The target is the Htaa protein from Actinomycetes, possibly a single domain of it, and the binder is an antibody Fv. Every structure and binding effect described here is computed, however plausible, and none is measured.

Target sequence: MTETGDRDEYGTGLTWGLKRSFISYVSRLPDLRHAAVDGASIVRPSLLHFEFAEYANGVAKFKGDVRIAGHGNLLYVMITDPWVEFTAEGGVLSVIDIQYWPDRDRRLPLATLRGGAPELRAFLTEEGRAVFGDQYPAGIELDPVVIRLPDPA

Starting design: VH: EVKLVESGGGLVQPGGSLKLSCATSGFNFDDHMMYWVRQNSEKRLEWVAFIYPDGDTTFYADIVKGRFTISRDNAKNTLYLQMSRLKSEDTAMYYCTRYTTLVPTENISLYQLTDWGQGTLVTVSA VL: DIQMTQTTSSLSASLGDRVTISCRASQDVSLFLNWYQQKPDGTVKLLIFYAKNLHSGVPSRFSGSGSGTDYSLTISNLEQEDIATYFCQQDFLVGWTFGGGTKLEIL

Computed backbone of the complex, before any changes:
């Protein structure tokens, strides 16, 4: 099974499976609900895709709104408009910070990225722990992020 | 045909207790998460408690926590709400509801309160 | 908590009319908004979920619209059976809540 190869099949954008153990946990909830809208899609149960929006000043911006919830919305994960700021070591993945919703200008650095496109290893930040309900320690490796930018035409 | 029939409501003094029942039919009760929702005298609807199919995982609104206990008997297809230390603000029509999956698109899988009973009235009055 | 406001508590209309019932959220609920119908006998049914999707068995004369903080339920070609109170409900974040309801009466 070549999950990385499958991620490359979804075209331009950002493809990400979050964390396999997290997906496994929520998929067993009898009230799991999810939505992927506004440029996001769930291409299979463990894999999200976010459409490319813009690249400027070293930042690749993707769009889409993913919600994953259970326990009557007491467990609530929001991954909205992921951006990747590229760095010498790889990058920083940020998302809109749910704490300040509906303010779309407040962003949360969710994960640090290591390596080079198209596939970057992702590591949870201290700030990002809350996005997964504080279930994981900072520094834990998440599923890799696959980034495919459009050709300059 | 899905049917939800609540019973056990009535008039009770503050500090009293009641046990509500909801008899269900027309679906596989064992597979569904169930809610109690109430409508107060101002016609406002609010959730009270819900329970997972396993019968062991339960959740409560803050205003009823410690006073109410939701339970289910999957062999009898029946949902219960044990209410204790009742207060005047607990006066409401209590509804049993089924929480089911709705899938409007490939990217969206939601759970909603799709089926409601007719309710049972609880009046807490001195 | 997200407050749901239905400013119109009661509305009268004639058979065959088009009726629009409004609902406002205290913050953007991103289409996570549902509509319920409560008949005079107290029976409650889900009509619309995720702002715009008709629940199974709901007549096509019902439709939902809106985004952000402002949502509407529209009933075209009003029928006698549509006498009811209509509630909006958000399920966006923790602690989903209902609006106060709009009672629809037929003249």
């Amino acid at each position: 099974m070549t999950e990385t190869g499958d991620r490359d099949e979804y075209g331009t954008g950002l493809t990400w499976g979050l964390k396999r153990s997290f997906i496994s946990y929520v998929s067993r909830l009898p009230d799991l609900r999810h939505a992927a809208v506004d440029g996001a899609s769930i291409v299979r149960p463990s894999l999200l895709h976010f459409e490319f929006a813009e690249y400027a000043n070293g930042v690749a911006k993707f769009k889409g709104d993913v919600r994953i919830a259970g326990h009557g919305n007491l467990l609530y994960v929001m991954i909205t408009d992921p951006w990747v700021e590229f760095t010498a070591e790889g990058g920083v993945l940020s998302v809109i910070d749910i704490q300040y919703w509906p303010d779309r200008d407040r962003r949360l650095p969710l994960a640090t990225l290591r390596g080079g496109a198209p596939e970057l290893r992702a590591f949870l930040t201290e700030e990002g722990r809350a996005v997964f309900g504080d279930q994981y320690p900072a520094g834990i490796e998440l599923d890799p992020v696959v980034i495919r930018l459009p050709d300059p035409a | 045909e899905v049917k939800l029939v609540e019973s056990g409501g009535g008039l009770v003094q503050p500090g009293g207790s009641l046990k509500l029942s909801c008899a269900t039919s027309g679906f596989n009760f064992d597979d569904h998460m169930m809610y109690w929702v109430r409508q107060n005298s101002e016609k406002r609807l609010e959730w009270v408690a819900f329970i997972y199919p396993d019968g062991d995982t339960t959740f409560y609104a803050d205003i009823v926590k410690g006073r109410f206990t939701i339970s289910r008997d999957n062999a009898k297809n029946t949902l219960y709400l044990q209410m204790s230390r009742l207060k005047s603000e607990d006066t409401a029509m209590y509804y049993c509801t089924r929480y089911t999956t709705l899938v409007p698109t490939e990217n969206i899988s939601l759970y909603q309160l799709t089926d409601w009973g007719q309710g049972t009235l609880v009046t807490v009055s001195a | 908590d997200i407050q749901m406001t239905q400013t119109t508590s009661s509305l009268s209309a004639s058979l065959g009319d088009r009726v629009t019932i409004s609902c406002r959220a205290s913050q953007d609920v991103s289409l996570f908004l549902n509509w319920y119908q409560q008949k005079p006998d107290g029976t409650v049914k889900l009509l619309i979920f995720y702002a715009k999707n008709l629940h199974s068995g709901v007549p096509s004369r019902f439709s939902g619209s809106g985004s952000g903080t402002d949502y509407s339920l529209t009933i075209s070609n009003l029928e006698q059976e549509d006498i009811a109170t209509y509630f909006c409900q958000q399920d966006f974040l923790v602690g989903w809540t209902f609006g106060g309801g709009t009672k629809l009466e037929i003249l």

Antibody residues carry H: for heavy or L: for light and are numbered sequentially along each chain. Residues without a prefix belong to the target.

In the starting model, CDR-H3 runs alongside a target strand, with H:Asn107 and H:Ser109 forming backbone hydrogen bonds to Ala36 and His34. CDR-H2 meets the loops carrying Pro30, Asp31 and His71. From the light chain, L:Phe32 lies against Arg33, Ala35 and Arg67, while L:Asp91 makes a salt bridge with Arg33. Each variant is built on and compared with the current lead, initially this design, and its replacements are kept only if it takes over.

What does H:Ser109→Arg do in CDR-H3?

Result: The variant is predicted to bind better and becomes the current lead. Arginine keeps serine's backbone hydrogen bond and packing with His34, and adds a hydrogen bond to the Leu32 backbone. A long side chain with hydrogen-bond donors at its tip probably suits this strand edge.

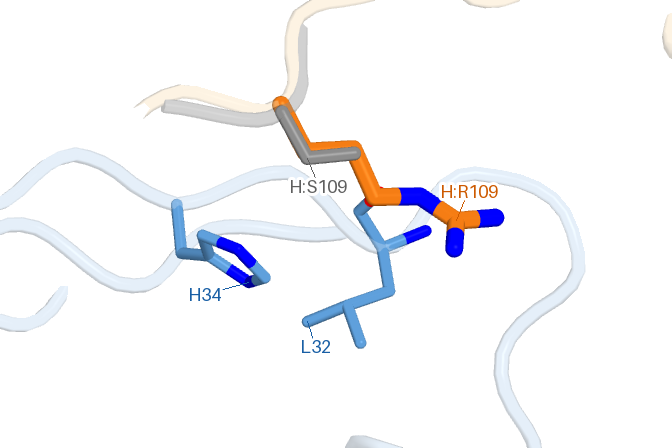
H:Ser109→Arg beside Leu32 and His34, with the old side chain gray, the new one orange and target residues blue. Throughout, dashed lines are the polar contacts of just the one model drawn; only those that persist from model to model count as bonds in the text.

How does L:Phe92→Ile fare in CDR-L3?

Result: Predicted binding is essentially unchanged. Isoleucine still touches Arg67 and keeps the backbone hydrogen bond to Tyr76, but loses the ring's contact with Trp101. L:Asp28 also lets go of Trp101, and CDR-H2 loses packing on His71. The aromatic ring appears dispensable.

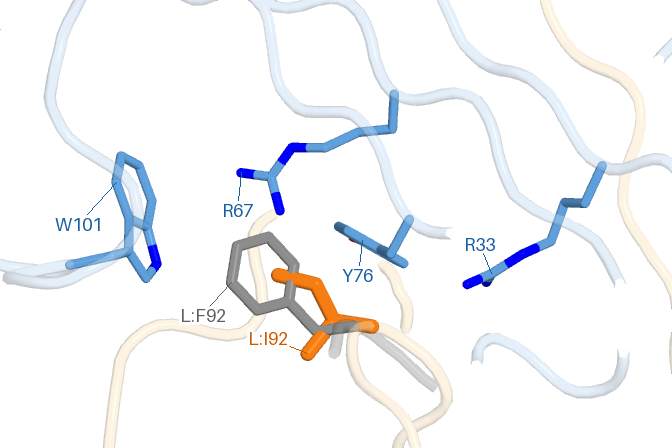
L:Phe92→Ile with Arg33, Arg67, Tyr76 and Trp101.

What follows from H:Tyr99→Asp/H:Asn107→Asp, both in CDR-H3?

Result: This pair is predicted to bind worse. H:Asp107 retains asparagine's contacts with Ala36, Ser41 and Ile42, whereas H:Asp99 gives up tyrosine's packing on Asp31. Repulsion from Asp31 is a plausible cause, though neither replacement is tested alone.

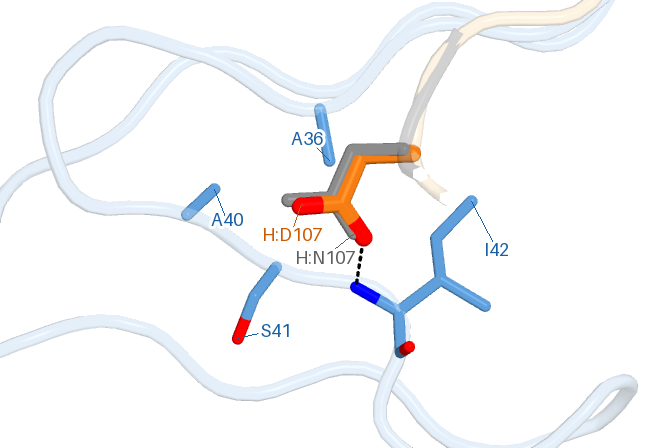
H:Asn107→Asp with Ala36, Ala40, Ser41 and Ile42.

What about H:Pro53→Trp/L:Trp96→Asn, in CDR-H2 and CDR-L3?

Result: Predicted binding is greatly reduced. H:Trp53 rests on Pro30 as proline did, and L:Asn96 loses only a faint contact with Gly72. Nearby, however, H:Phe50 comes away from His71 and Gly72, and H:Tyr52 stops packing on His71. Swapping a rigid proline or removing a bulky tryptophan could each unsettle these loops.

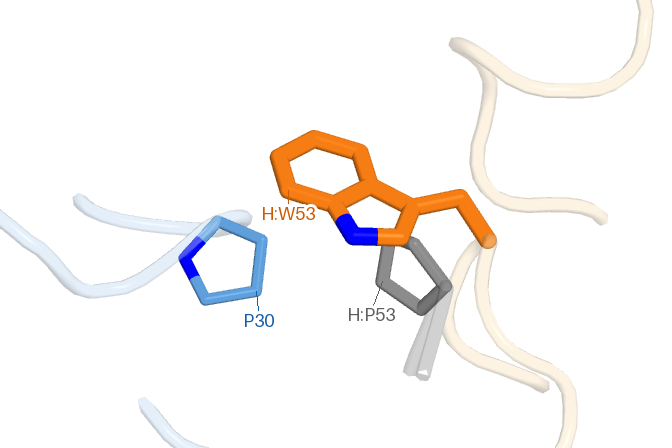
H:Pro53→Trp next to Pro30.

How does H:Pro53→Lys/H:Arg109→Leu compare?

Result: The variant is predicted to bind worse. Lysine loses proline's contact with Pro30. Leucine packs against Leu32 and His34 and keeps the backbone pairing, but its hydrocarbon side chain cannot replace arginine's hydrogen bond. The L:Asp91 salt bridge and some His71 packing also disappear, so the cost may be spread across the interface.

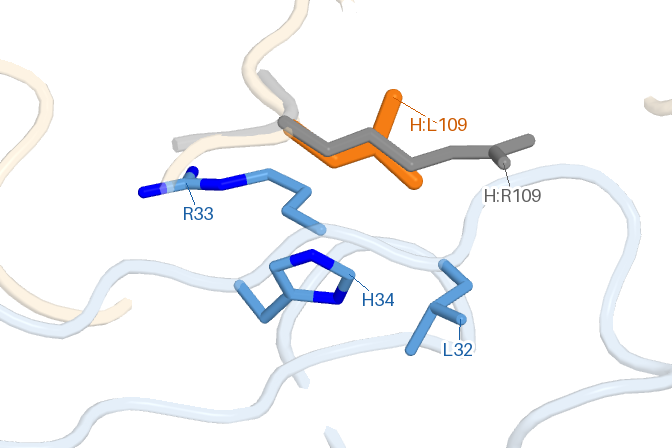
H:Arg109→Leu with Leu32, Arg33 and His34.

What happens with L:Val94→Leu in CDR-L3?

Result: Predicted binding stays about level. Valine touches Asn73 and Leu74 in the current lead, and leucine touches only Leu74. L:Phe92 gains packing on Tyr76 while L:Phe32 leaves Ala35, so the extra carbon seems merely to rearrange contacts.

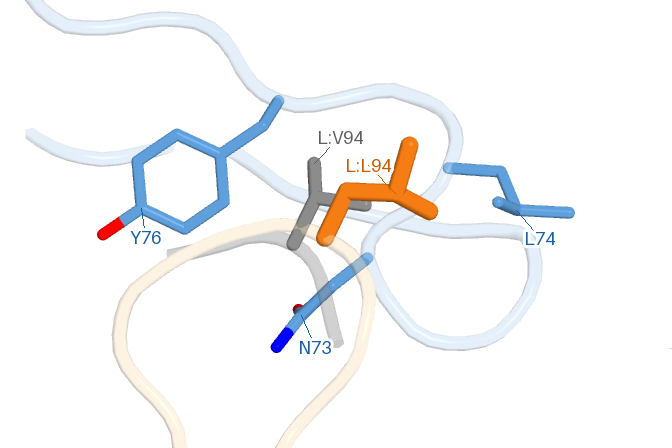
L:Val94→Leu with Asn73, Leu74 and Tyr76.

What is the effect of H:Tyr52→Glu/L:Asp91→Ser?

Result: The variant is predicted to bind far worse, and it cannot be placed reliably on the target. In the current lead, H:Tyr52 packs against Pro30, Asp31 and His71 and hydrogen-bonds to the latter two, while L:Asp91 pairs with Arg33. Glutamate would bring negative charge near Asp31, and serine cannot form a salt bridge. Either could be costly.

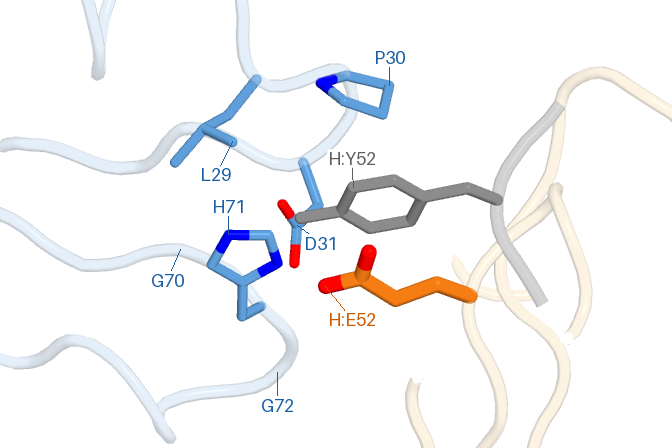
H:Tyr52→Glu with Pro30, Asp31, His71 and neighboring loop residues.

How does CDR-L3 respond to L:Leu93→Arg/L:Trp96→Arg?

Result: Predicted binding barely moves. L:Arg93 lies against Tyr76 and Ile98 as leucine did, presumably using its hydrocarbon stem. Position 96 trades a glancing contact with Gly72 for one with Asn73. The L:Asp91 salt bridge is lost as L:Phe92 gains a backbone hydrogen bond to Arg33, suggesting that the bridge is not indispensable.

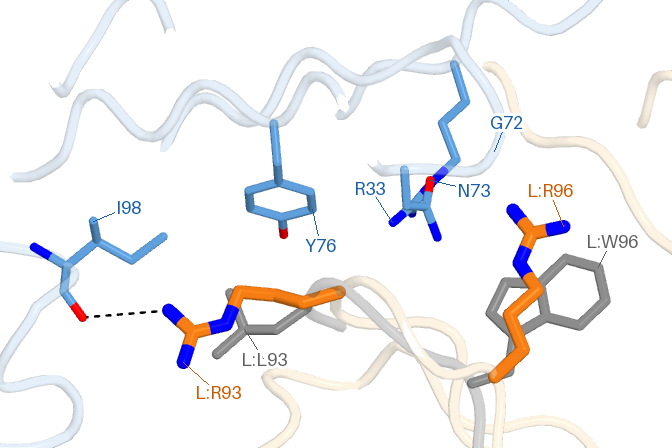
L:Leu93→Arg/L:Trp96→Arg with Arg33, Gly72, Asn73, Tyr76 and Ile98.

What comes of H:Phe59→Tyr/L:Val94→Gly, in CDR-H2 and CDR-L3?

Result: The variant is predicted to bind about as well as the current lead. Tyrosine preserves the ring's packing on His71 and Leu74 and adds a hydrogen bond to His71. Glycine gives up valine's packing and only brushes Gly72 and Asn73. These effects may cancel, or both may be small.

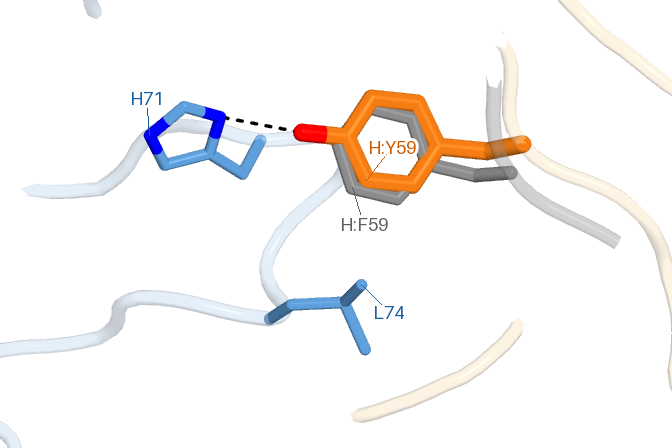
H:Phe59→Tyr with His71 and Leu74.

What does H:Tyr52→Trp do by itself?

Result: Predicted binding is reduced. Tryptophan still covers Pro30 and His71 and now reaches Leu29, but tyrosine's hydrogen bonds to Asp31 and His71 are gone. This site seems to need a well-placed hydroxyl more than a larger ring.

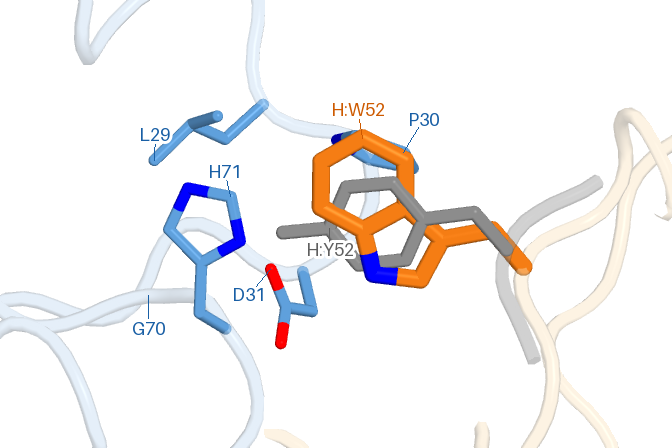
H:Tyr52→Trp with Leu29, Pro30, Asp31, Gly70 and His71.

How about H:Tyr99→Arg/L:Phe32→Trp, in CDR-H3 and CDR-L1?

Result: Predicted binding is improved, and this variant becomes the current lead. L:Trp32 keeps the packing on Ala35 and Arg67 and regains Arg33, which phenylalanine touched in the starting model. A broad, electron-rich ring suits such arginine neighbors. H:Arg99 loses tyrosine's contact with Asp31 and makes no stable new one, although it might attract that acid from a distance. The credit cannot be divided. Meanwhile, H:Arg109 exchanges its hydrogen bond to Leu32 for packing, and H:Tyr111 loses its bond to the Pro30 backbone.

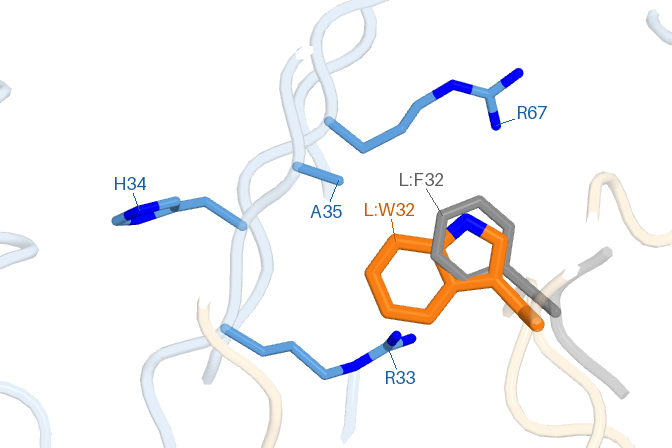
L:Phe32→Trp with Arg33, His34, Ala35 and Arg67.

Where does H:Asn107→Asp/L:Val94→Gly leave the design?

Result: It is predicted to bind much worse. Aspartate again keeps asparagine's contacts, while glycine only grazes Asn73, where valine packed. The backbone hydrogen bonds of CDR-L3 shift: L:Phe92 switches from Tyr76 to Asn73, and L:Leu93 loses Asn73. Added flexibility may contribute, but the same glycine was tolerated earlier, and the contacts do not fully explain so large a drop.

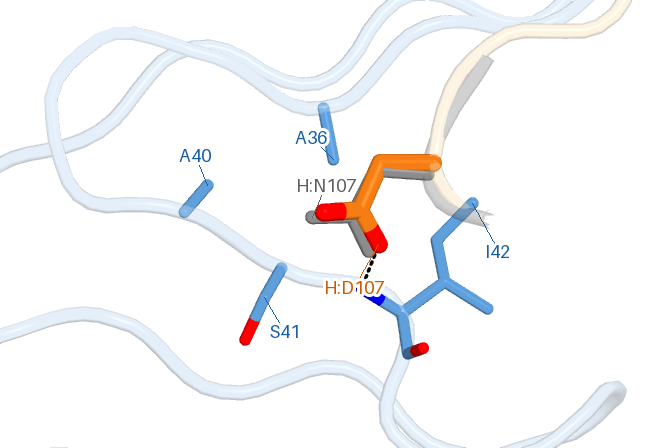
H:Asn107→Asp shown with Ala36, Ala40, Ser41 and Ile42.

What happens with L:Ser30→Asn/L:Tyr50→Lys, in CDR-L1 and CDR-L2?

Result: Predicted binding is sharply reduced, and no trustworthy bound structure emerges. In the current lead, L:Ser30 only skims Arg67 and Trp101, and L:Tyr50 skims Ala35 and Val37. Such light contacts do not explain the outcome. One or both residues may help position neighbors such as L:Trp32.

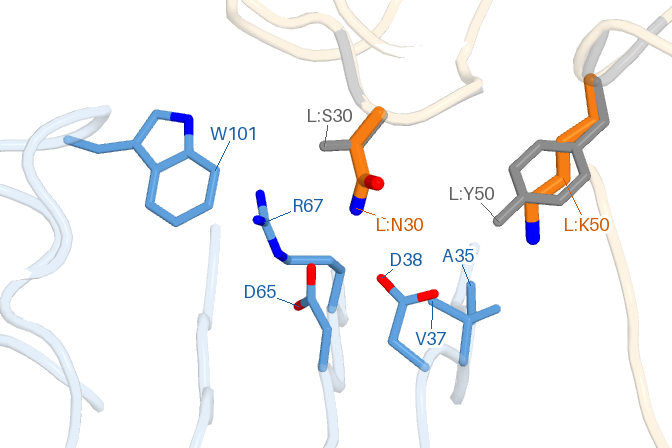
L:Ser30→Asn/L:Tyr50→Lys laid onto the current lead's pose, near Ala35, Val37, Arg67 and Trp101.

What does H:Arg109→Asp do?

Result: This single replacement is predicted to bind far worse. Aspartate keeps the backbone bond and packing with His34 but no longer reaches Leu32, and L:Leu93 loses its hydrogen bond to Asn73. A short, negative side chain is probably a poor partner for the backbone carbonyls here, with Asp31 also close in the target chain.

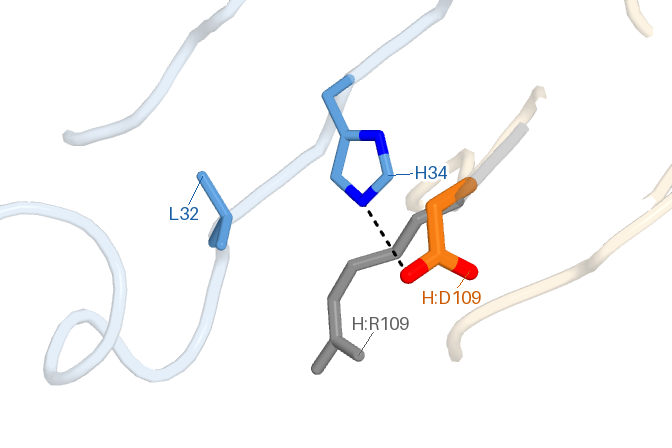
H:Arg109→Asp beside Leu32 and His34.

How does H:Pro104→Leu/L:Leu93→Met fare?

Result: Predicted binding is largely unchanged. Neither proline nor leucine at position 104 of CDR-H3 holds a lasting target contact. Methionine keeps leucine's backbone bond to Asn73 and packing on Tyr76, and extends to Ile98 without evident benefit.

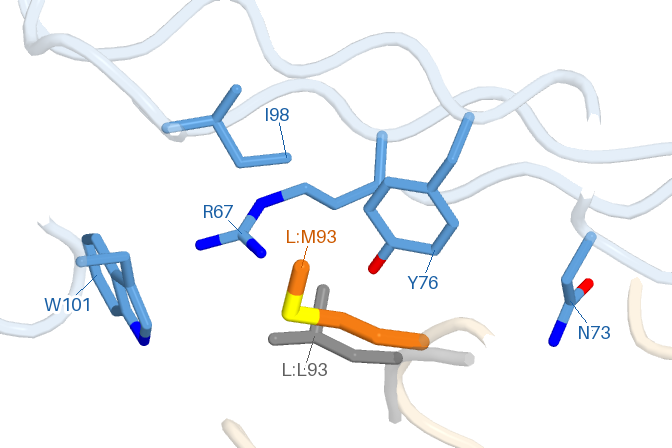
L:Leu93→Met with Arg67, Asn73, Tyr76, Ile98 and Trp101.

What about H:Asn107→Asp/L:Leu93→Met?

Result: The pair is predicted to bind about as well as the current lead. H:Asp107 preserves the contacts with Ala36, Ser41 and Ile42, methionine again reaches Ile98, and L:Phe92 slips off Arg67. Aspartate at 107 can therefore be tolerated, so its earlier losses probably depend on the accompanying replacements.

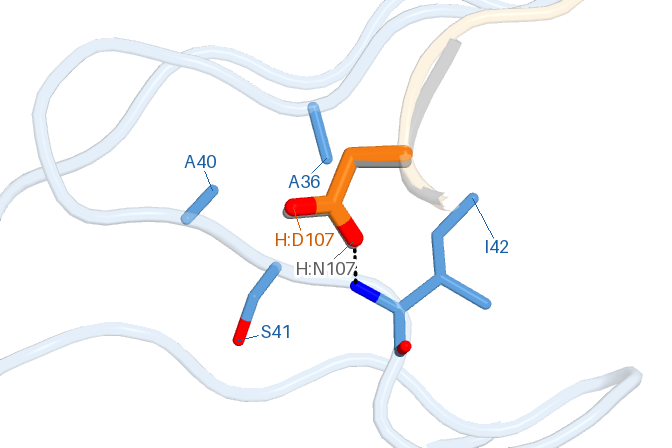
H:Asn107→Asp alongside Ala36, Ala40, Ser41 and Ile42.

The best design overall carries H:Tyr99→Arg/H:Ser109→Arg/L:Phe32→Trp. It is predicted to bind far better than the starting design, with a confidently modelled interface.

Final design: VH: EVKLVESGGGLVQPGGSLKLSCATSGFNFDDHMMYWVRQNSEKRLEWVAFIYPDGDTTFYADIVKGRFTISRDNAKNTLYLQMSRLKSEDTAMYYCTRRTTLVPTENIRLYQLTDWGQGTLVTVSA VL: DIQMTQTTSSLSASLGDRVTISCRASQDVSLWLNWYQQKPDGTVKLLIFYAKNLHSGVPSRFSGSGSGTDYSLTISNLEQEDIATYFCQQDFLVGWTFGGGTKLEIL

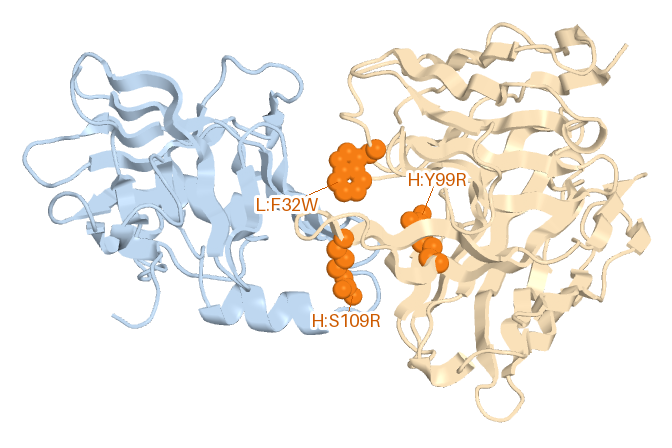
The whole final complex, with the target pale blue, the binder pale orange and side chains that differ from the start as orange spheres.

Against this target, the predictions favor a CDR-H3 that pairs its backbone with His34 and Ala36 and carries a long, positive side chain at position 109. They favor H:Tyr52, with its ring against Pro30 and its hydrogen bonds to Asp31 and His71, flanked by H:Pro53 and an aromatic residue at heavy position 59. They also favor the combination of H:Arg99 and L:Trp32, whose broad ring covers Arg33, Ala35 and Arg67. L:Asp91 supplies a complementary charge for Arg33, though its salt bridge can lapse. Light positions 92 to 94 accept several side chains with hydrocarbon bulk, with no predicted gain.

The clearest things to avoid are aspartate at heavy position 109 and tryptophan in place of H:Tyr52. Evidence from paired replacements also cautions against acids near Asp31, replacing H:Pro53, combining H:Asp107 with L:Gly94, and changing L:Ser30 and L:Tyr50 together, however slight their contacts look.